The target was a DNA-directed RNA polymerase from Caryophyllales.

Target sequence: MAPLLFEDIFNITRVDPDGKKFDKVSRIEAQSDKFDAYILLDVNIDVYPINRDKRYTIGLATTLDLDGTPDTGYYNQTTRETLADKYEYVMHGKTYRVADIEVDGQEKGEIYVSYGGLLMLLRVDKSVSKHFELDQRLFLLMKKTE

Starting binder sequence: SKKIFVLNAPVDTLEEVKEAIEIFEELQKKAKEKGNRNVVLVLAAKNPELYKEIEKAKAKGNIYVLPPEDAPPMEDAPSVEENRDVILKLLQ

Here is the predicted structure of the unmutated complex.
Amino acid sequence: MAPLLFEDIFNITRVDPDGKKFDKVSRIEAQSDKFDAYILLDVNIDVYPINRDKRYTIGLATTLDLDGTPDTGYYNQTTRETLADKYEYVMHGKTYRVADIEVDGQEKGEIYVSYGGLLMLLRVDKSVSKHFELDQRLFLLMKKTE
Amino acid sequence: SKKIFVLNAPVDTLEEVKEAIEIFEELQKKAKEKGNRNVVLVLAAKNPELYKEIEKAKAKGNIYVLPPEDAPPMEDAPSVEENRDVILKLLQ
């Protein structure tokens, strides 16, 4: 789907693996099903509790318009449905680092996003990571998968 | 069961803290009018002098503070005004 750069189902592997740093925020570590992506993601667990026994769909998009139109900073004042209507938890941030790495002979990318101080690190195959750019605005979209 | 929209606000001054809280209150009012929506404010501050004032503001509910330790960069993050406009679109 044109507005999503990435979407996959993640299985939580650890919560706060380096110890809890913030009272109401946890850093989750997870691995995805389709792309074998690795993610570290800061989540406000007070309002969006994370259960290790559940799986979460995580999407990354540059626009919330369902037709894939790039976000220009202007918005339509109609009451149209957006991509965010399909999810439970939404953050808006900016990509501040993109790095190429190699793991066991496989080319991967690491994408670092700041959601106003909340971290995301996504490590995924180069075929996916090549679509992310430094300074790109991103929406993080999250829901329980059931 | 409510959809949660996070208003991220990097702040450096008490004036910016006040502005972020005012924007949060505006958005939360609109979320209540819409129903089934919740807005939360996450304030990210490098200046520890701000923490005590922000901690007092947390009594309003749905306001969270990030201390600077181990946080990703905040300098070029989208402004609270840009994030306000994004969330207004989501509250239509």
């Amino acid at each position: 789907m044109a507005p999503l750069l990435f979407e996959d189902i993640f299985n939580i592997t650890r919560v706060d693996p380096d110890g809890k740093k913030f009272d109401k925020v946890s850093r989750i570590e997870a691995q995805s099903d389709k792309f074998d992506a690795y993610i570290l993601l800061d989540v406000n667990i007070d309002v969006y509790p994370i259960n290790r026994d559940k799986r979460y769909t995580i999407g990354l998009a540059t626009t919330l318009d369902l037709d894939g139109t790039p976000d220009t900073g202007y918005y339509n004042q109609t009451t149209r449905e957006t991509l965010a209507d399909k999810y439970e938890y939404v953050m808006h941030g900016k990509t501040y680092r993109v790095a190429d790495i190699e793991v066991d002979g496989q080319e991967k990318g690491e994408i670092y996003v700041s959601y106003g101080g909340l971290l995301m690190l996504l490590r995924v195959d180069k075929s996916v990571s090549k679509h992310f750019e430094l300074d790109q605005r991103l929406f993080l979209l999250m829901k329980k998968t059931e | 069961s409510k959809k949660i929209f996070v208003l991220n606000a990097p702040v450096d001054t008490l004036e910016e803290v006040k502005e972020a809280i005012e924007i949060f209150e505006e958005l939360q009012k609109k979320a209540k009018e819409k129903g089934n929506r919740n807005v939360v404010l996450v304030l990210a501050a490098k200046n520890p002098e701000l923490y005590k004032e922000i901690e007092k503001a947390k009594a309003k509910g749905n306001i969270y503070v990030l201390p600077p330790e181990d946080a990703p960069p905040m300098e070029d993050a989208p402004s609270v005004e840009e994030n306000r406009d994004v969330i207004l679109k989501l509250l239509q």

All structures and effects described here were computed rather than measured, and may not reflect real binding.

The first mutation, Y64->F, was expected to leave the complex with the target essentially unchanged. On the binder's third strand, Y64 had rested against target K24, N44, D46 and V47 and hydrogen-bonded to D46. Phenylalanine gave up that bond and the V47 contact but kept the rest, suggesting that the hydroxyl was dispensable. The starting design remained the running best.

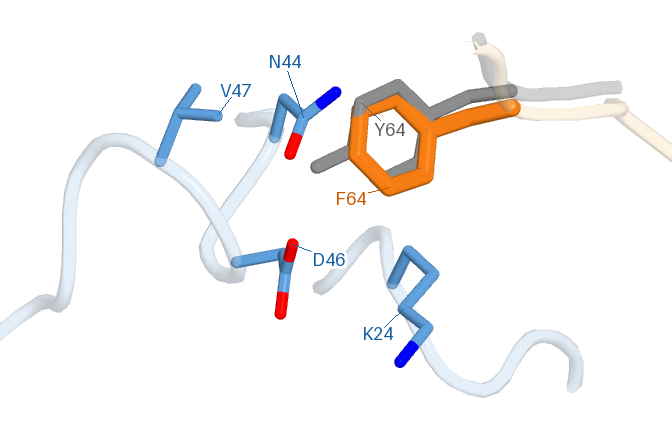
Y64->F is shown with the old side chain in gray, the new one in orange, and target residues K24, N44, D46 and V47 in blue. Here and below, any dashes link polar atoms that lie close in one sampled model; only those that persist from model to model count as bonds in the text.

Under F5->Y, predicted binding to the target was better. This position, on the binder's first strand, lay against target V90 with either ring. Tyrosine keeps the aromatic surface and adds a polar tip, but no new interaction appeared to explain the gain. The variant became the running best.

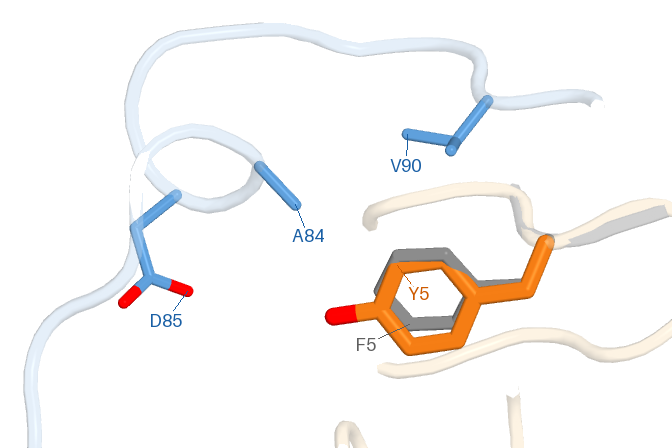
F5->Y is shown with target A84, D85 and V90.

Modelled binding after N8->Q and E75->K was worse than that of the running best. The longer glutamine on the first strand still touched target Y115 and G116 but lost asparagine's hydrogen bond to the Y115 backbone. In the binder's long loop, K75 gained a backbone hydrogen bond to target K94, while nearby P72 and P73 lost contact with target Y96. Either mutation could have been responsible, and neither was kept.

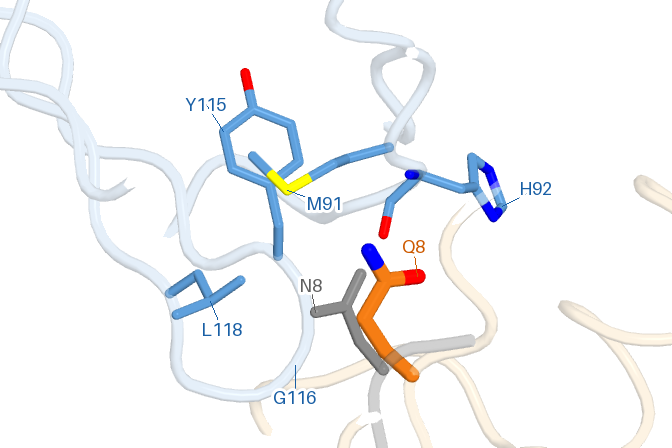
N8->Q is shown with target M91, H92, Y115, G116 and L118.

With P73->G and D76->Q, predicted engagement with the target intensified. Both sat in the long loop. G73 gave up proline's contact with target Y96 but retained the backbone hydrogen bond to target S114, and Q76, like the aspartate before it, bonded through its backbone to target K94 and touched Y96. Binder D70 lost its salt bridge to target K21. Added flexibility or the removal of a charge may have helped the loop settle, though the contacts offered no clear explanation. Both mutations entered the running best.

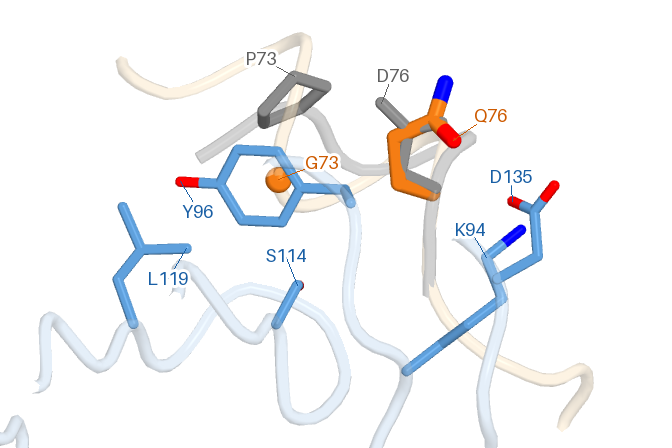
D76->Q and P73->G are shown with target K94, Y96, S114, L119 and D135.

The variant carrying Y64->E, P78->F and N83->E was predicted to bind the target much worse. E64 kept only the contact with target K24 and brought a negative charge close to target D46, a plausible source of repulsion where an uncharged ring had been tolerated. F78 in the loop additionally reached target R137, and E83 in the third helix preserved the hydrogen bond to target H92, although binder E82 lost touch with that histidine. The set was dropped.

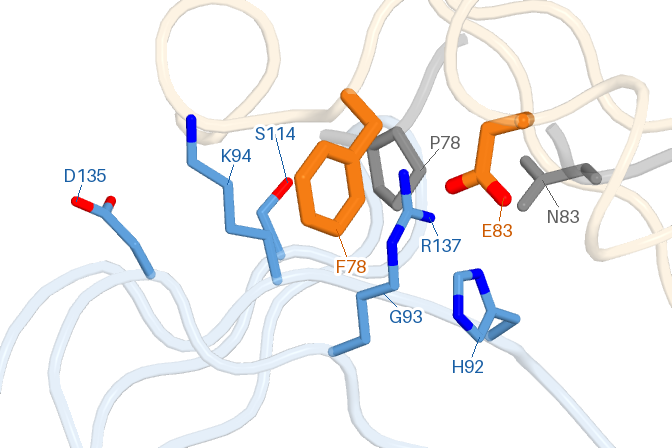
P78->F and N83->E are shown with target H92, G93, K94 and R137.

Together, V6->F and D70->E were expected to weaken the complex. On the first strand, V6 paired its backbone with target V90 and nestled against target Y89 and M91. Phenylalanine kept these contacts and extended to target N44 and V47, while E70 formed a salt bridge with target K21. However, binder I4 lost its contact with Y89, so the large ring may have crowded the paired strands. Neither mutation was retained.

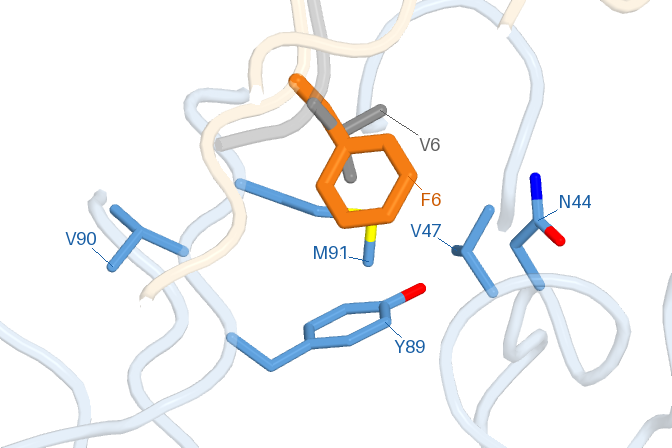
V6->F is shown with target N44, V47, Y89, V90 and M91.

Under E69->W and D70->Y, computed binding was far worse. Neither loop position held a steady target contact before or after, yet the binder shifted on the target, losing the salt bridge from its R37 to target D85 and the hydrogen bond from its G73 to target S114. Two bulky aromatics may have reshaped the loop without finding anything to grip. They were discarded.

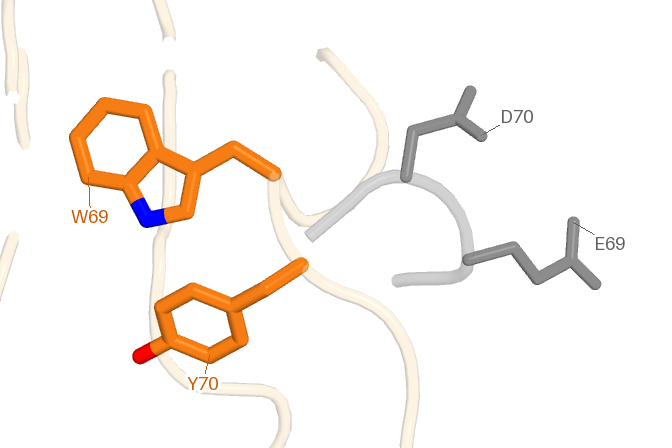
D70->Y and E69->W are shown with the old binder laid onto the new pose, with no target residue close enough to draw.

Predicted binding after L66->E, D70->E and K89->L fell below that of the running best. L66, on the third strand, had lain against target F22, G117 and L118. Glutamate touched target F22, V25 and L118, placing a charge among greasy side chains that would poorly replace its surrounding water. E70 only grazed target Y96, and L89 in the third helix gave up a salt bridge with target D71. The cost could not be divided among the three, and none was kept.

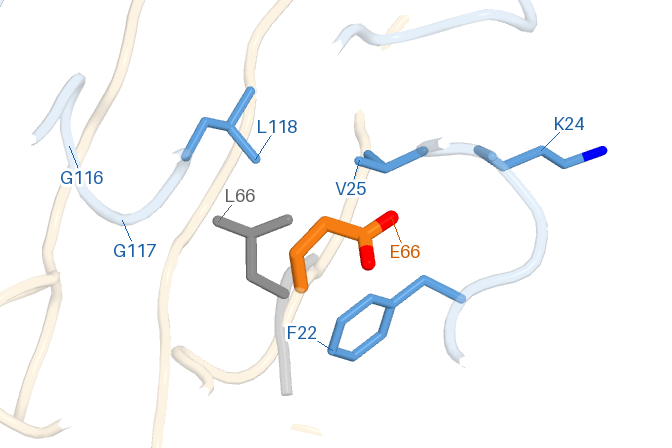
L66->E is shown with target F22, V25, G117 and L118.

The K3->I and N8->D variant's engagement with the target faded sharply in the prediction. K3 had hydrogen-bonded to the backbone of target D85 and Y87, which isoleucine's side chain cannot do, although it touched target A84 and D85. D8 lost both the hydrogen bond and the packing with target Y115, keeping only G116. Losing polar anchors at both ends of the first strand may have loosened it. The running best stood.

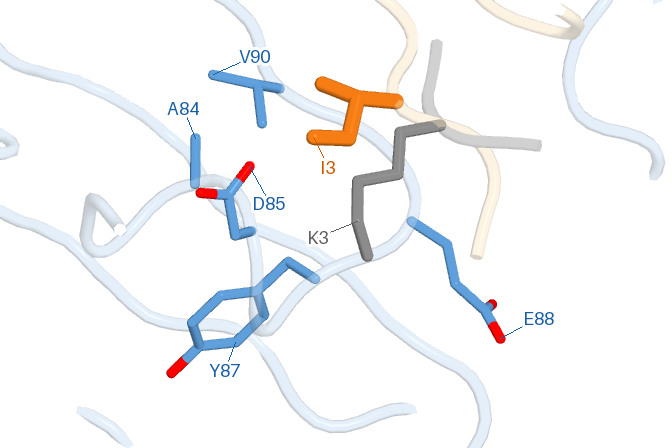
K3->I is shown with target A84, D85, Y87, E88 and V90.

The variant with A59->L, D70->A and Q76->F was predicted to bind the target better. Position 59 had no steady target contact in either form, while A70 newly touched target F22. F76 kept the backbone bond to target K94 and set an aromatic ring against target Y96. Binder Y5 also reached target A84, whereas binder N8 lost its hydrogen bond to target Y115, so that bond was apparently not essential. Better nonpolar packing along the loop was a plausible cause, though no mutation was isolated. All three joined the running best.

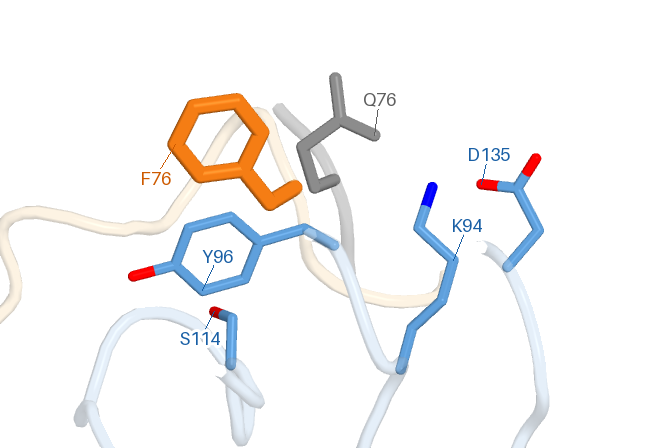
Q76->F is shown with target K94, Y96, S114 and D135.

The combination of N8->P, F76->D and V86->I was expected to weaken the complex greatly. P8 still touched target Y115 and G116, but proline lacks a backbone NH and usually suits a strand poorly. D76 kept the backbone bond to target K94 while losing the contact with target Y96. In the third helix, I86 met target H92 and F139 just as valine had. The variant was set aside.

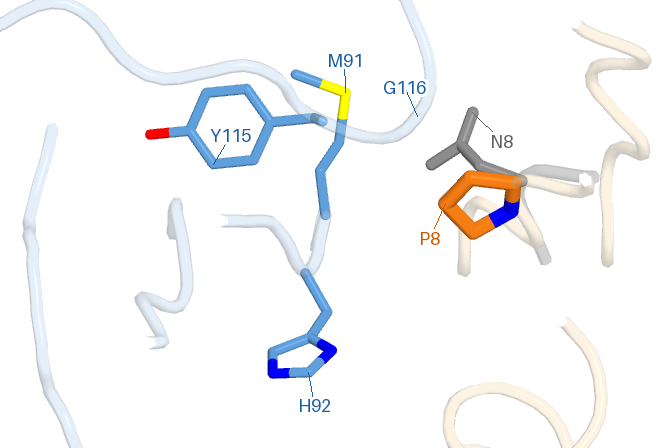
N8->P is shown with target M91, H92, Y115 and G116.

Under Y5->I and N8->F, modelled binding was worse. Isoleucine only brushed target V90, where tyrosine had covered both V90 and A84. F8 spread further than asparagine, adding target M91 and L118, but binder L66 and P67 both came away from target F22. The extra contact at one site may have been paid for at others. Both mutations were dropped.

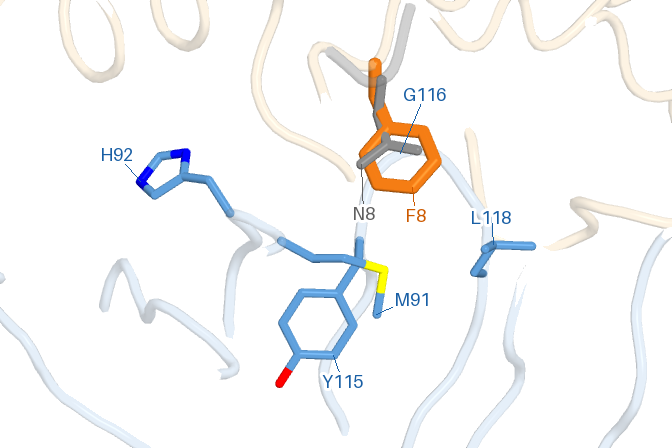
N8->F is shown with target M91, H92, Y115, G116 and L118.

Computed binding after F76->A and E82->F was far worse than that of the running best. A76 retained its interactions with target K94 and Y96, though with much less surface to offer. In the third helix, F82 still lay against target H92 and R137 but could not form glutamate's salt bridge with the arginine. The lost ring, the lost charge pair or both could have accounted for the drop, and neither mutation was kept.

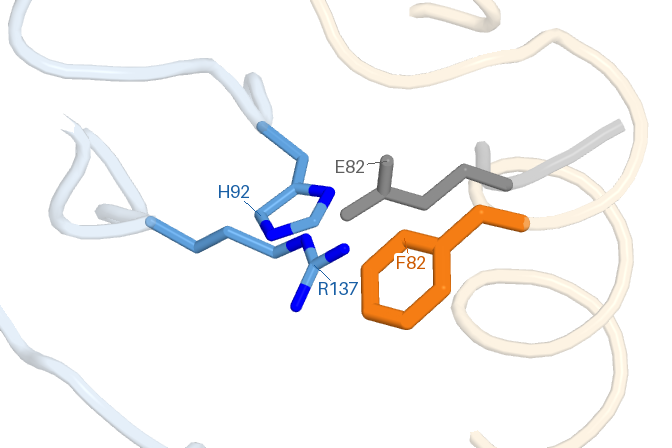
E82->F is shown with target H92 and R137.

With I4->K, A44->F and L90->M, predicted engagement faded greatly. K4 preserved the backbone pairing with target E88 and V90 but traded nonpolar contact with target Y89 for a hydrogen bond to the backbone of target V47. On the second strand, F44 pressed against target G116, G117 and L118, where alanine had only skimmed G116. M90 kept target L64 but lost T82 and A84. Binder P78 and E82 also left target H92, perhaps because the added bulk propped the interface open. The running best was unchanged.

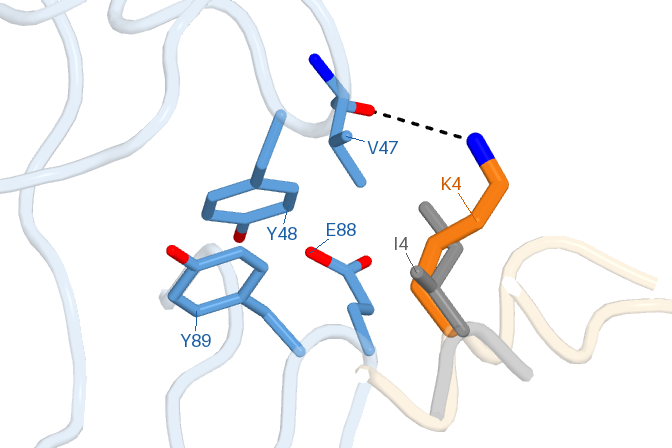
I4->K is shown with target V47, Y48, E88 and Y89.

The K2->Q and R37->Q variant was predicted to bind the target much worse. Position 2 had only a faint contact with target E88 in either form. On the second strand, Q37 gave up arginine's salt bridge with target D85, and binder K3 lost its hydrogen bond to that residue's backbone. Removing two positive charges beside this acidic patch was a likely cause, and the pair was discarded.

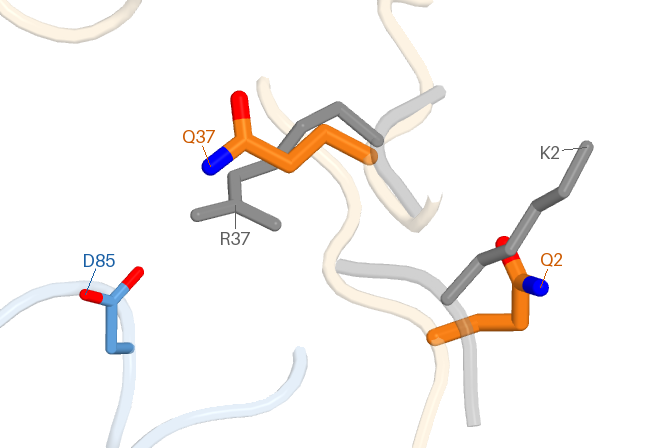
R37->Q and K2->Q are shown with target D85.

The mutations F76->Q and N83->Q were expected to weaken the complex substantially. Q76 still touched target Y96 but lost the backbone bond to target K94. Q83 lay against target H92 without asparagine's hydrogen bond, and neighboring binder E82 lost its packing with target H92 and R137. Glutamine had served at position 76 in an earlier running best, so the longer amide at 83 may have shared the cost. Neither was retained.

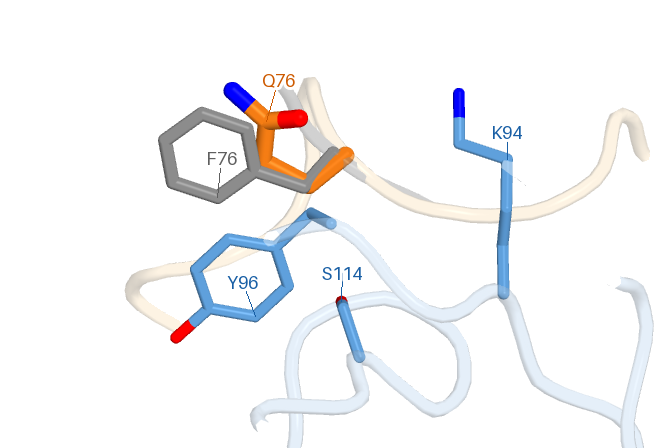
F76->Q is shown with target K94, Y96 and S114.

Under K3->R, F76->M and A77->T, predicted binding was far worse. R3 added a salt bridge with target D85, and T77 in the loop added a hydrogen bond to the backbone of target G116. M76 stayed against target Y96 but lost the backbone bond to target K94, while binder Y5 and L66 lost target A84 and F22, respectively. The new polar bonds apparently did not offset these losses, and the variant was dropped.

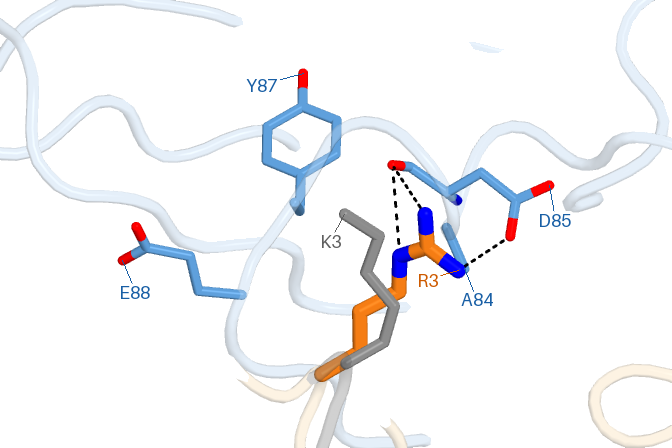
K3->R is shown with target A84, D85, Y87 and E88.

Modelled binding after N8->P and F76->D was far below that of the running best. P8 again touched target Y115 and G116, and D76 lay against target K94 instead of Y96. Binder G73 lost its backbone pairing with target G117. The earlier variant containing this pair had therefore not needed V86->I to suffer a large loss, although the shares of proline and aspartate remained unresolved. The running best stayed.

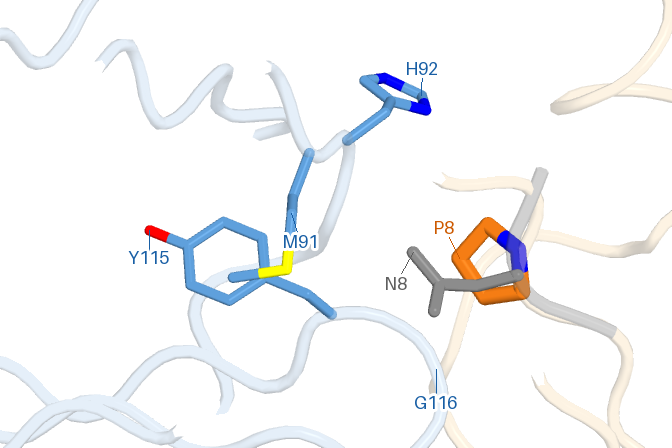
N8->P is shown with target M91, H92, Y115 and G116.

The K3->D, P78->W and N83->H variant's predicted engagement faded sharply. D3 lost the hydrogen bond to the target D85 backbone and placed a like charge beside that aspartate. W78 touched target K94 and R137 but left H92 and G93, where the compact proline had fitted, while H83 kept the hydrogen bond to H92. Binder I4, Y5 and V6 each lost a contact, consistent with repulsion disturbing the first strand. None of the three was kept.

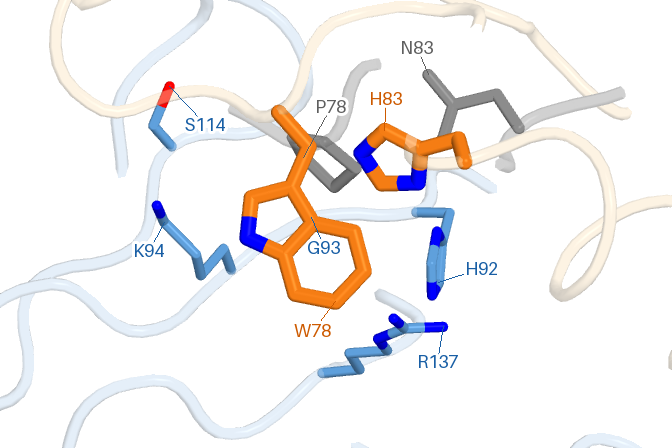
P78->W and N83->H are shown with target H92, G93, K94 and R137.

The overall best design carried F5->Y, A59->L, D70->A, P73->G and D76->F, the last by way of glutamine. It was predicted to bind far better than the start, with a confidently modelled interface.

Final binder sequence: SKKIYVLNAPVDTLEEVKEAIEIFEELQKKAKEKGNRNVVLVLAAKNPELYKEIEKAKLKGNIYVLPPEAAPGMEFAPSVEENRDVILKLLQ

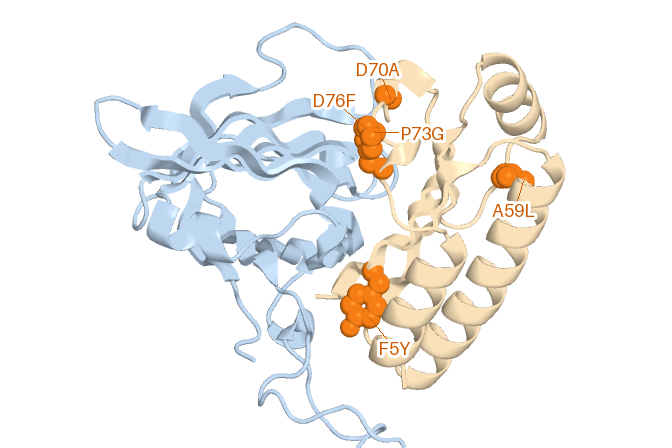
The whole final complex is shown with the target in pale blue, the binder in pale orange, and side chains that differ from the start as orange spheres.

The predictions favored a binder whose first strand paired with target E88 and V90, with moderately sized nonpolar side chains at binder positions 4 and 6 and tyrosine at 5, the only gain traced to a single mutation. Asparagine at 8 was never bettered. Binder K3 and R37 supplied positive charge near target D85, an aromatic ring at 64 suited target D46 and V47, and leucine at 66 suited the nonpolar patch of target F22, V25 and L118.

In the binder's long loop, the predictions favored small residues at 70 and 73, phenylalanine at 76 against target Y96, and proline at 78 beside target H92 and G93. In its third helix, E82 paired with target R137, N83 hydrogen-bonded to target H92, and V86 and L90 provided nonpolar packing against target F139 and L64, respectively.

Most of these preferences were inferred from combined mutations. With that caution, the predictions argued against acids facing target D46 or D85, charges at binder positions 4 and 66, proline at 8, and large aromatics at 6, 44, 69, 70, 78 or 82, even where they added contacts.